# Minibinder variants against gametocyte-specific factor 1

The target was gametocyte-specific factor 1 from Drosophilinae, possibly one domain of the full protein.

Target sequence: MADLPYGICPYDKNHRVLLMRMPGHIVKCSKNYCGPPLAICKYNATHRVLPEEMDNHLETCADQIKFNSYKISESAKNFRKEPPSCLAKDNEPVKEH
Starting binder sequence: SALTDLVMDTWAEVHFNGMPLADRDADRISDMTRENGYDDIADDFRRMLDEMSPSSALVIALEKIDDAENS

Here is the predicted structure of the unmutated complex.
């Protein structure tokens, strides 16, 4: 059998946890956590990072990419009309998006 | 508990199988959450589905349910 995917608990680097069990582990582990508070990634709540690191995390978060694809598919309008080049004062989502 | 097991299993299907959260599954989780006396958590879960990814909403709901069950 191929190995199941493991991740490292955001609250303790010594905890290697099957990704499919990560939510249950994090729920318990967070209650014993005594370090600086972690921010929760809005695209995957098992991604817990320091608040100052959240922006960097979001630049590379695979679940953000997956969520954006899912959201576009779910939104019947799917407006990709204006690339996010500048936030002109007149946007937006007029009929786009 | 059966409720937390349902939430964890649903999360795994959404997250690892790339499946959207079907309305049936959202309804089942919400209904079972209310049956266990956690109407406020069920309301929060529905609201979170509008505000964030389903996988995140499921994990946060799991956390709230676990806190309530272990109070």
């Amino acid at each position: 059998m191929a190995d199941l995917p493991y991740g490292i608990c955001p609250y303790d680097k010594n905890h290697r946890v099957l990704l499919m069990r990560m939510p249950g582990h994090i729920v318990k582990c967070s209650k014993n956590y005594c370090g600086p508070p972690l921010a929760i990634c809005k695209y995957n709540a098992t991604h817990r990072v320091l608040p100052e690191e959240m922006d960097n995390h979001l630049e590379t978060c695979a679940d953000q990419i997956k969520f954006n694809s899912y959201k576009i598919s779910e939104s019947a309008k799917n407006f990709r009309k204006e690339p996010p080049s500048c936030l002109a004062k007149d946007n937006e989502p007029v009929k786009e998006h | 508990s059966a409720l937390t097991d349902l939430v964890m299993d649903t999360w795994a299907e959404v997250h690892f199988n790339g499946m959207p959260l079907a309305d049936r599954d959202a309804d089942r989780i919400s209904d079972m959450t209310r049956e266990n006396g956690y109407d406020d958590i069920a309301d929060d879960f529905r609201r979170m589905l509008d505000e964030m990814s389903p996988s995140s909403a499921l994990v946060i709901a799991l956390e709230k349910i676990d806190d309530a069950e272990n109070s």

The structures and the effects on binding reported here are all computed; they are presumably reasonable guesses, and none has been measured.

1. The first variant combined two mutations, Phe16 to Leu in helix 1 and Asp66 to Tyr in helix 4, and it ranked about level with the starting design. Leu16 packed against target Leu19 and Met20, just as Phe16 had. Asp66 had rested on target Val27 and formed a salt bridge with target Lys31. Tyr66 gave up that charge pairing but touched Val27, Lys28 and Lys31. Binder His15 also gained hydrogen bonds to target Asn44 and Asp63. The wider contact of the larger Tyr may have offset the lost salt bridge. Neither mutation was carried forward.

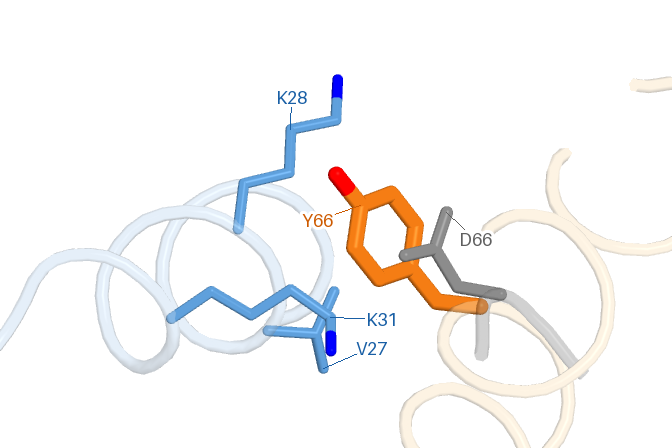
Asp66 to Tyr, with the old side chain in gray, the new one in orange and target residues Val27, Lys28 and Lys31 in blue. The close-ups each come from a single predicted structure, whose polar contacts are dashed; some don't hold up in repeat predictions, and the text doesn't count them.

2. Pro20 to Trp, in helix 2, was a better predicted binder than the starting design. Pro20 had made only marginal contact with target Tyr70, whereas Trp20 packed against that residue and hydrogen-bonded to it. The modelled pose also shifted. Binder Met19 now packed on target Lys66, and Ser53 gained two hydrogen bonds to the backbone of target Lys42, one from its own backbone and one from its side chain. In exchange, Phe16 lost its packing on target Leu19, and Ser56 lost a hydrogen bond to the backbone of Tyr43. A large aromatic side chain plausibly suits a neighbor like Tyr70, though the shift may have contributed as well. Trp20 entered the working design.

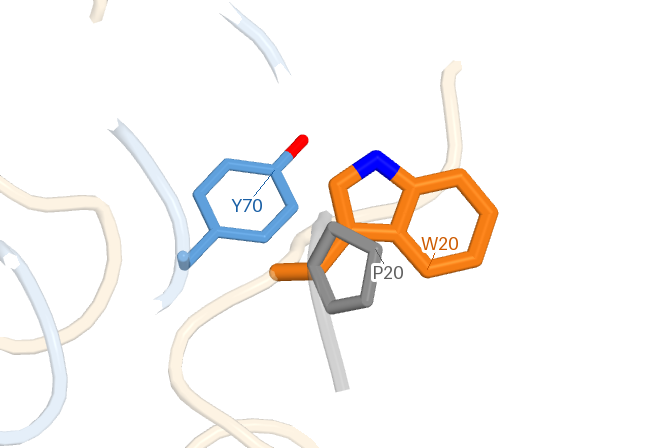
Pro20 to Trp beside target Tyr70.

3. Four mutations were made together: Trp20 to Glu in helix 2, and Ser55 to Lys, Ser56 to Ala and Asn70 to Ser in helix 4. The variant came out ahead of the working design in the prediction. Glu20 still packed on target Tyr70 but lost the hydrogen bond. Lys55, replacing a Ser with little contact, packed on target Asn44, formed a salt bridge with target Asp63 and made a backbone hydrogen bond with Ala45. Ala56 gave up the Ser hydrogen bonds to the backbone of target Cys41, Lys42, Asn44 and Ala45, keeping only its packing on Lys42 and Ala45. Residue 70 had no steady contact either way. Some contacts of Trp11, His15 and Met19 with target Met20 and Lys66 also disappeared. The new pairing of opposite charges at Lys55 may have helped, but the four effects cannot be separated. All four mutations were kept.

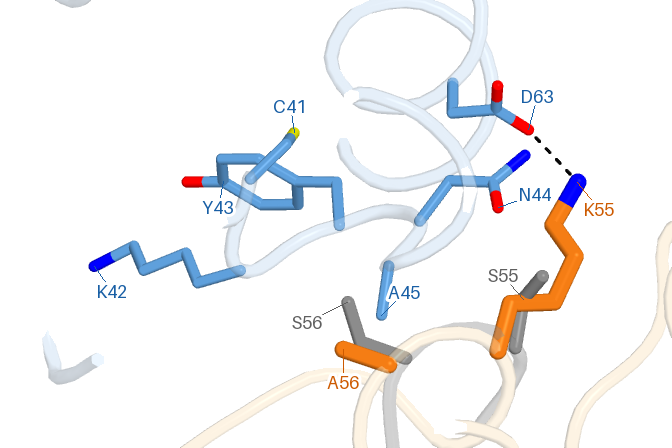
Ser56 to Ala and Ser55 to Lys, with target residues Cys41, Lys42, Tyr43, Asn44, Ala45 and Asp63.

4. Val59 to Ile and Glu63 to Ile, both in helix 4, gave a far poorer predicted binder. Ile59 kept the packing of Val59 on target Pro23 and Ala45 and added Thr46. Glu63 had packed on target Val27, hydrogen-bonded to Ser30 and formed a salt bridge with Arg48; Ile63 retained only slight contact with Val27 and Arg48. Binder Asp67 also lost its salt bridge with target Lys31. An uncharged side chain cannot pair with Arg48, which may account for much of the drop, although the two mutations were not tested apart. The working design was unchanged.

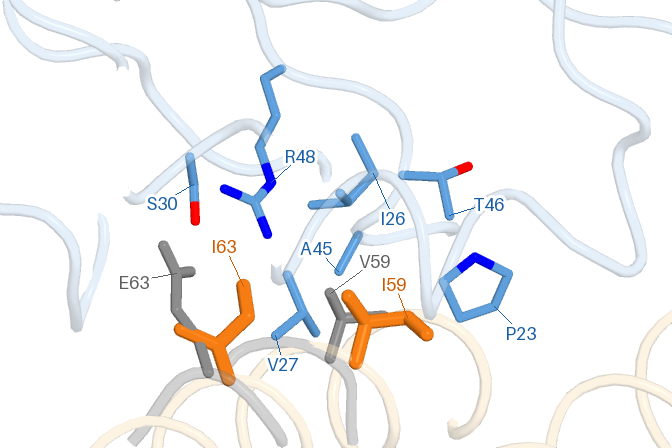
Val59 to Ile and Glu63 to Ile, with target residues Pro23, Ile26, Val27, Ser30, Ala45, Thr46 and Arg48.

5. Glu20 to Ser in helix 2, Met52 to Leu in the loop before helix 4, and Asp67 to Glu in helix 4 left the predicted ranking essentially where it was. Ser20 still packed on target Tyr70, and Leu52 still packed on target Lys42. Glu67, however, lost the salt bridge that Asp67 had made with target Lys31, and Glu63 lost its hydrogen bond to target Ser30. The kept packing at positions 20 and 52 fits the small net effect. None of the three was adopted.

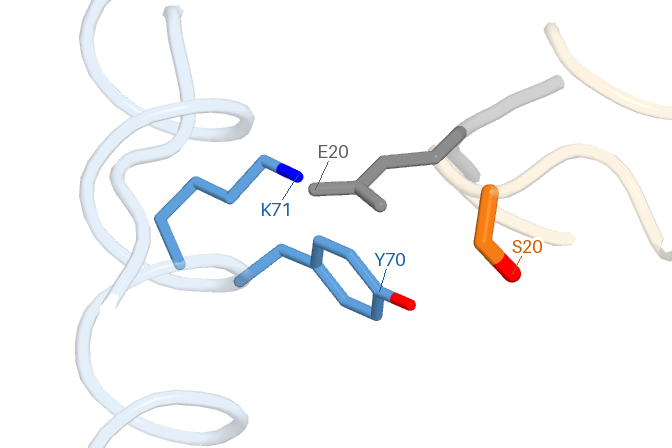
Glu20 to Ser, with target residues Tyr70 and Lys71.

6. His15 to Leu and Phe16 to Met, neighbors in helix 1, ranked higher than the working design. His15 had made only passing contact with target Leu19, Asn44 and Asp63, while Leu15 packed on Leu19 and Met20. Phe16 had packed on target Pro5 and Met20; Met16 had no steady contact. Elsewhere, binder Met8 now packed on target Pro23, and the Trp11 side chain hydrogen-bonded to the backbone of Leu19 and Met20, while Glu63 lost its hydrogen bond to Ser30. A nonpolar Leu beside Leu19 and Met20 is a likely benefit, though the pair was not split. Both mutations were carried forward.

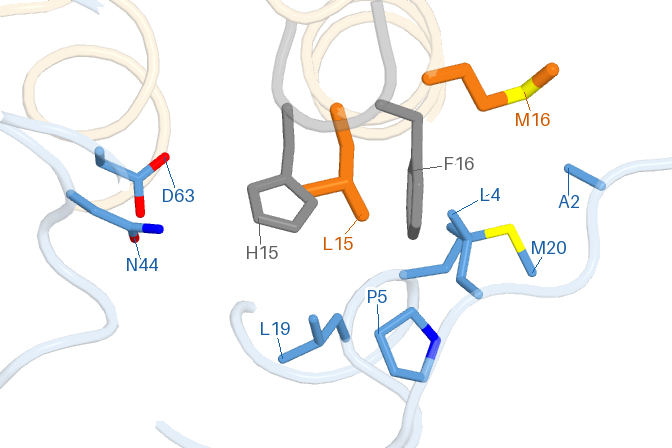
His15 to Leu and Phe16 to Met, with target residues Ala2, Leu4, Pro5, Leu19, Met20, Asn44 and Asp63.

7. Val59 to Glu, a single mutation in helix 4, was predicted to bind far more weakly. Val59 had packed on target Pro23, Ala45 and Thr46. With Glu59, the prediction no longer settled on a trustworthy placement of the binder, so no new contacts can be described. A charged side chain is probably a poor replacement for a nonpolar one in this packing. Val59 was retained.

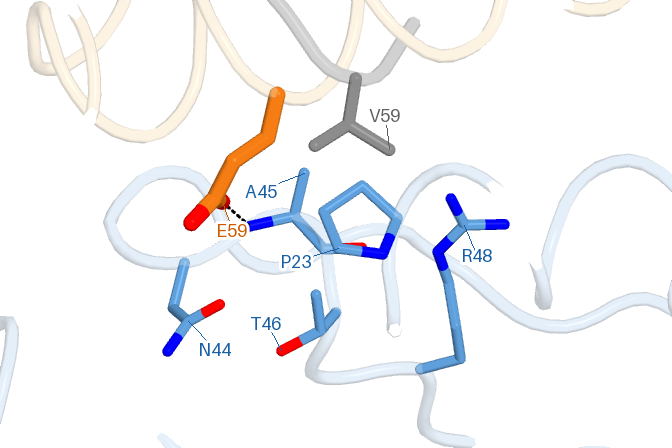
Val59 to Glu, with target residues Pro23, Asn44, Ala45, Thr46 and Arg48.

8. Glu51 to Asp in helix 3, with Ala56 to Asp and Leu62 to Met in helix 4, fell far behind the working design in the prediction. Glu51 had no steady target contact, Ala56 packed on target Lys42, and Leu62 packed on target Pro23 and Val27. The variant's own binding pose was too uncertain to read. Placing a charged, polar Asp at the Ala56 contact may have been harmful, but the variant does not isolate it. All three mutations were dropped.

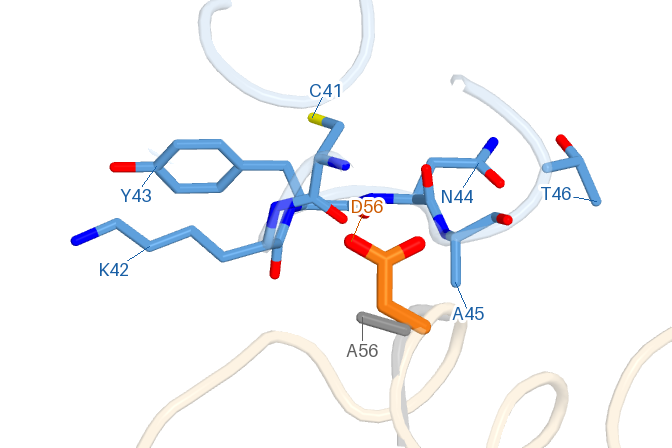
Ala56 to Asp, the variant laid onto the earlier design's pose, with target residues Cys41, Lys42, Tyr43, Asn44, Ala45 and Thr46.

9. Leu62 to Arg, Glu63 to Asp and Ser70 to Ala, all in helix 4, made a far poorer predicted binder. Leu62 had packed on target Pro23 and Val27; Glu63 had packed on Val27 and paired with Arg48; Ser70 had made only faint contact with Lys31. Again no dependable pose emerged. Arg is large and charged where Leu had been nonpolar, a plausible cause, but the shorter Asp63 could also have contributed. The working design stood.

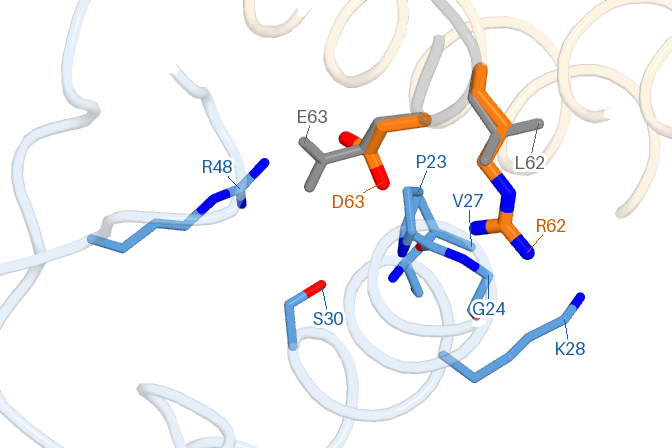
Leu62 to Arg and Glu63 to Asp, the variant laid onto the earlier design's pose, with target residues Pro23, Gly24, Val27, Lys28, Ser30 and Arg48.

10. Met19 to Leu, alone in helix 2, made next to no difference to predicted affinity. Met19 had packed on target Tyr70, and Leu19 packed on both Tyr70 and Lys66. The two side chains are similar in size and both nonpolar, which fits the flat result. Met19 stayed in place.

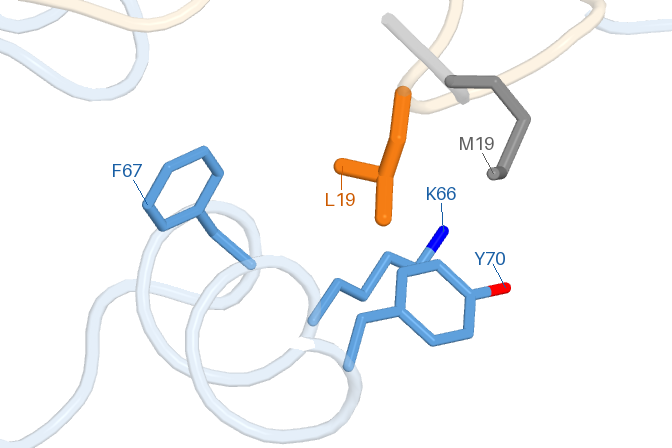
Met19 to Leu, with target residues Lys66, Phe67 and Tyr70.

11. Leu15 to Gln and Met16 to Phe in helix 1, Glu20 to Met in helix 2, and Ala56 to Ser in helix 4 together gave a poorer predicted binder. Gln15 exchanged the packing of Leu15 on target Leu19 and Met20 for a hydrogen bond to Asn44. Phe16 packed on target Pro5, Leu19 and Met20, and Met20 of the binder packed on target Tyr70. Ser56 hydrogen-bonded to the backbone of target residues 41 to 45. Trp11 gained packing on target Leu19 but lost its hydrogen bonds to the backbone of Leu19 and Met20, and Met8 lost Pro23. Polar Gln15 may have cost nonpolar contact, but no single mutation can be blamed. The added contacts did not bring a better ranking, and none of the four was kept.

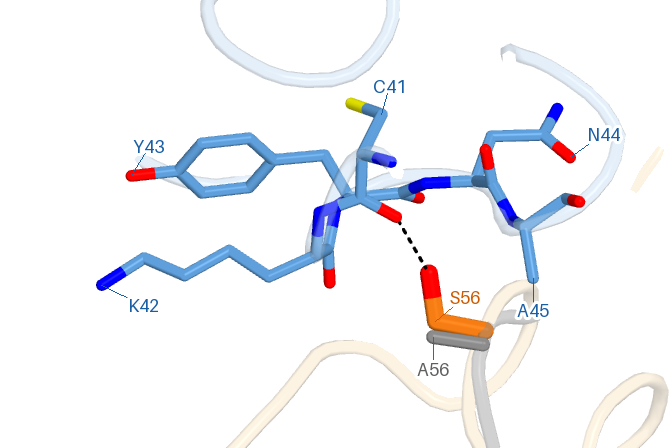
Ala56 to Ser, with target residues Cys41, Lys42, Tyr43, Asn44 and Ala45.

12. Lys55 to Gln, a single mutation in helix 4, ranked far lower. Gln55 still packed on target Asn44, but both the salt bridge with target Asp63 and the backbone hydrogen bond with Ala45 were gone. Trp11 and Met8 also lost the same contacts as in the previous variant, while Trp11 packed on target Leu19. Gln carries no charge to pair with Asp63, a likely part of the loss. Lys55 was retained.

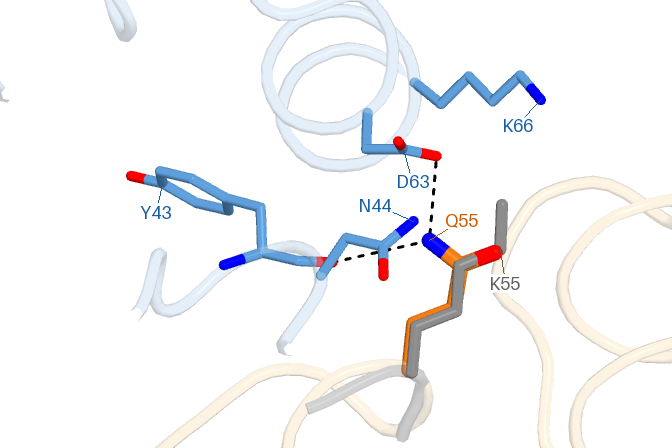
Lys55 to Gln, with target residues Tyr43, Asn44, Asp63 and Lys66.

13. Leu21 to Ala, Asp23 to Glu and Asn36 to Glu, all in helix 2, produced a better predicted binder. None of the original residues had a steady target contact, and Ala21 and Glu36 had none either. Glu23 sat close to target Glu74, a like charge that would not be expected to help. The contacts therefore do not explain the gain. All three mutations joined the working design.

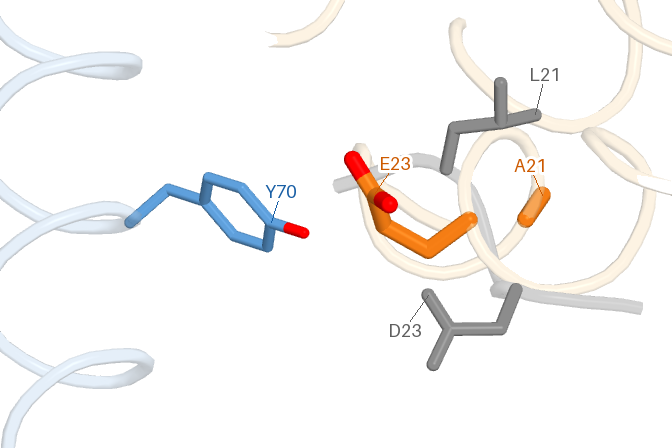
Asp23 to Glu and Leu21 to Ala near target Tyr70, with the old binder laid onto the new pose.

14. Trp11 to Tyr in helix 1, Glu23 to Asp in helix 2, and Pro54 to Leu and Asp66 to Trp in helix 4 put the variant far behind in the prediction. Tyr11 kept packing on target Pro23 and Thr46 and hydrogen-bonded to Asn44, but lost Met20 and the hydrogen bond to the backbone of Leu19. Leu54 lost the packing of Pro54 on target Phe67. Trp66 packed on Val27 and Lys28 without the salt bridge to Lys31. Asp23 was no longer close to Glu74. Met8 lost Pro23, and Lys55 lost its backbone hydrogen bond with Ala45, while Ala56 gained packing on Asn44 and Ala45. The smaller Tyr11 may have covered less nonpolar surface, but the cause remains open. The working design was unchanged.

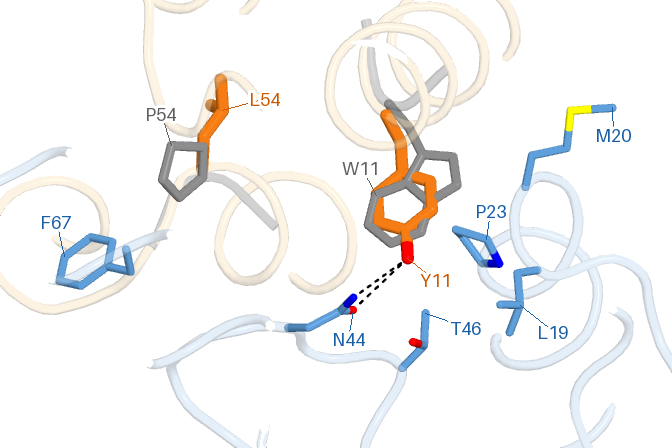
Trp11 to Tyr and Pro54 to Leu, with target residues Leu19, Met20, Pro23, Asn44, Thr46 and Phe67.

15. Ser70 to Asp, near the end of helix 4, was on a par with the working design. Ser70 had little contact with target Lys31, while Asp70 formed a salt bridge with it. Binder Asp66 and Asp67 already paired with that Lys, so a third negative charge may have added little. Ser70 was kept.

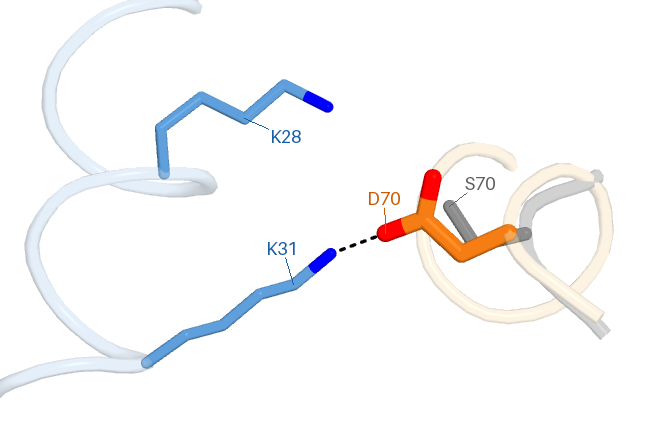
Ser70 to Asp, with target residues Lys28 and Lys31.

16. Met8 to Tyr in helix 1, Met52 to Gln in the loop, and Leu62 to Tyr and Ser70 to Val in helix 4 gave a far poorer predicted binder. Tyr8 packed on target Met20, Arg21, Pro23 and Gly24 and hydrogen-bonded to the backbone of Met20, Arg21 and Gly24, where Met8 had packed on Pro23 alone. Tyr62 kept Pro23 and Val27 and added Gly24. Gln52 still packed on Lys42, and Val70 lost the faint contact with Lys31. However, Ser53 lost its backbone hydrogen bond with Lys42, and Asp66 lost both Val27 and Lys31. The bulkier Tyr side chains may have fitted at the expense of contacts elsewhere. No mutation was adopted.

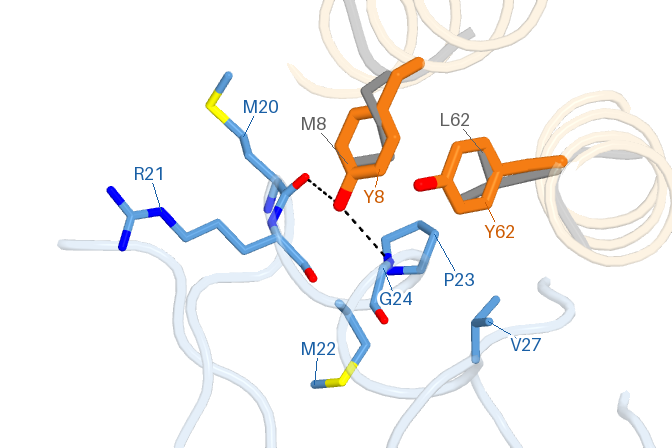
Met8 to Tyr and Leu62 to Tyr, with target residues Met20, Arg21, Met22, Pro23, Gly24 and Val27.

17. Met8 to Asn in helix 1 and Lys55 to Ser in helix 4 lowered predicted affinity by a large margin. Asn8 still packed on target Pro23 and hydrogen-bonded to the backbone of Met20 and Gly24. Ser55 kept its packing on Asn44 and the backbone hydrogen bond with Ala45, but lost the salt bridge with Asp63, along with an unfavorable closeness to Lys66. Trp11 lost its hydrogen bond to the backbone of Leu19, and Leu15 no longer packed on Leu19 and Met20, despite new contacts from Trp11, Ala12 and Leu15. Loss of the Lys55 charge is again a plausible contributor, though Asn8 changed at the same time. Neither mutation was kept.

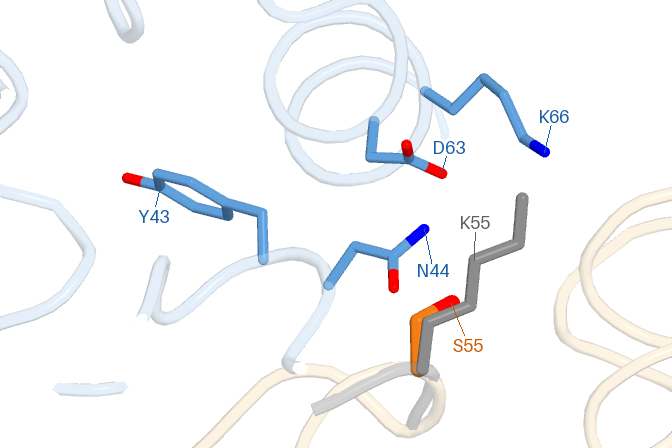
Lys55 to Ser, with target residues Tyr43, Asn44, Asp63 and Lys66.

The best design overall was the working design left by the thirteenth variant, and it was predicted to be a far better binder than the starting design. It carried Leu15, Met16, Glu20, Ala21, Glu23, Glu36, Lys55, Ala56 and Ser70.

Final binder sequence: SALTDLVMDTWAEVLMNGMEAAERDADRISDMTREEGYDDIADDFRRMLDEMSPKAALVIALEKIDDAESS

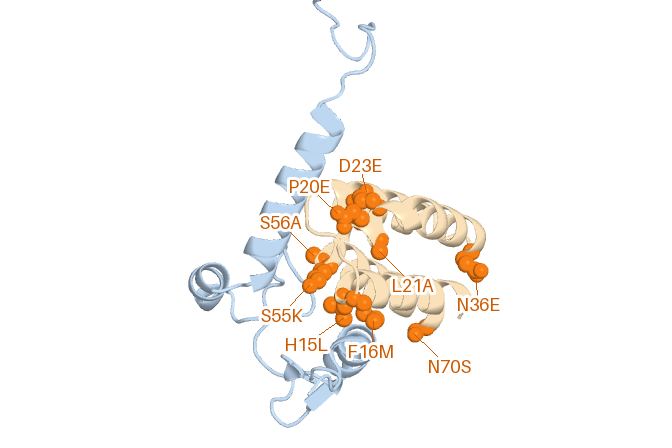
The whole final complex, with the target in pale blue, the binder in pale orange and the side chains that differ from the start as orange spheres.

**What this target wants from a binder**

The predictions favored a nonpolar core flanked by selected charges. In helix 4, Val59 packed on target Pro23 and Ala45, and the single change to Glu was strongly disfavored. Leu62 packed on Pro23 and Val27; Met, Arg and Tyr there all appeared in far poorer variants, but always with other mutations. In helix 1, Leu15 suited target Leu19 and Met20, and Trp11 and Met8 extended that nonpolar contact, though their replacements were never tested alone.

The best-supported charge was Lys55, opposite target Asp63: Gln alone was far poorer, and Ser was too, alongside a second mutation. Glu63, opposite target Arg48, also seems worth keeping, with less certainty. Acidic residues facing target Lys31 mattered less clearly, since adding one changed little and variants lacking one of these salt bridges could still hold level.

Position 20, beside target Tyr70, accepted several side chains, and position 19 accepted Met or Leu. At position 56, small Ala served well without the hydrogen bonds of Ser. The predictions advise against putting charge into the nonpolar packing around Pro23, removing the Lys55 charge, or judging a mutation by the number of contacts it adds.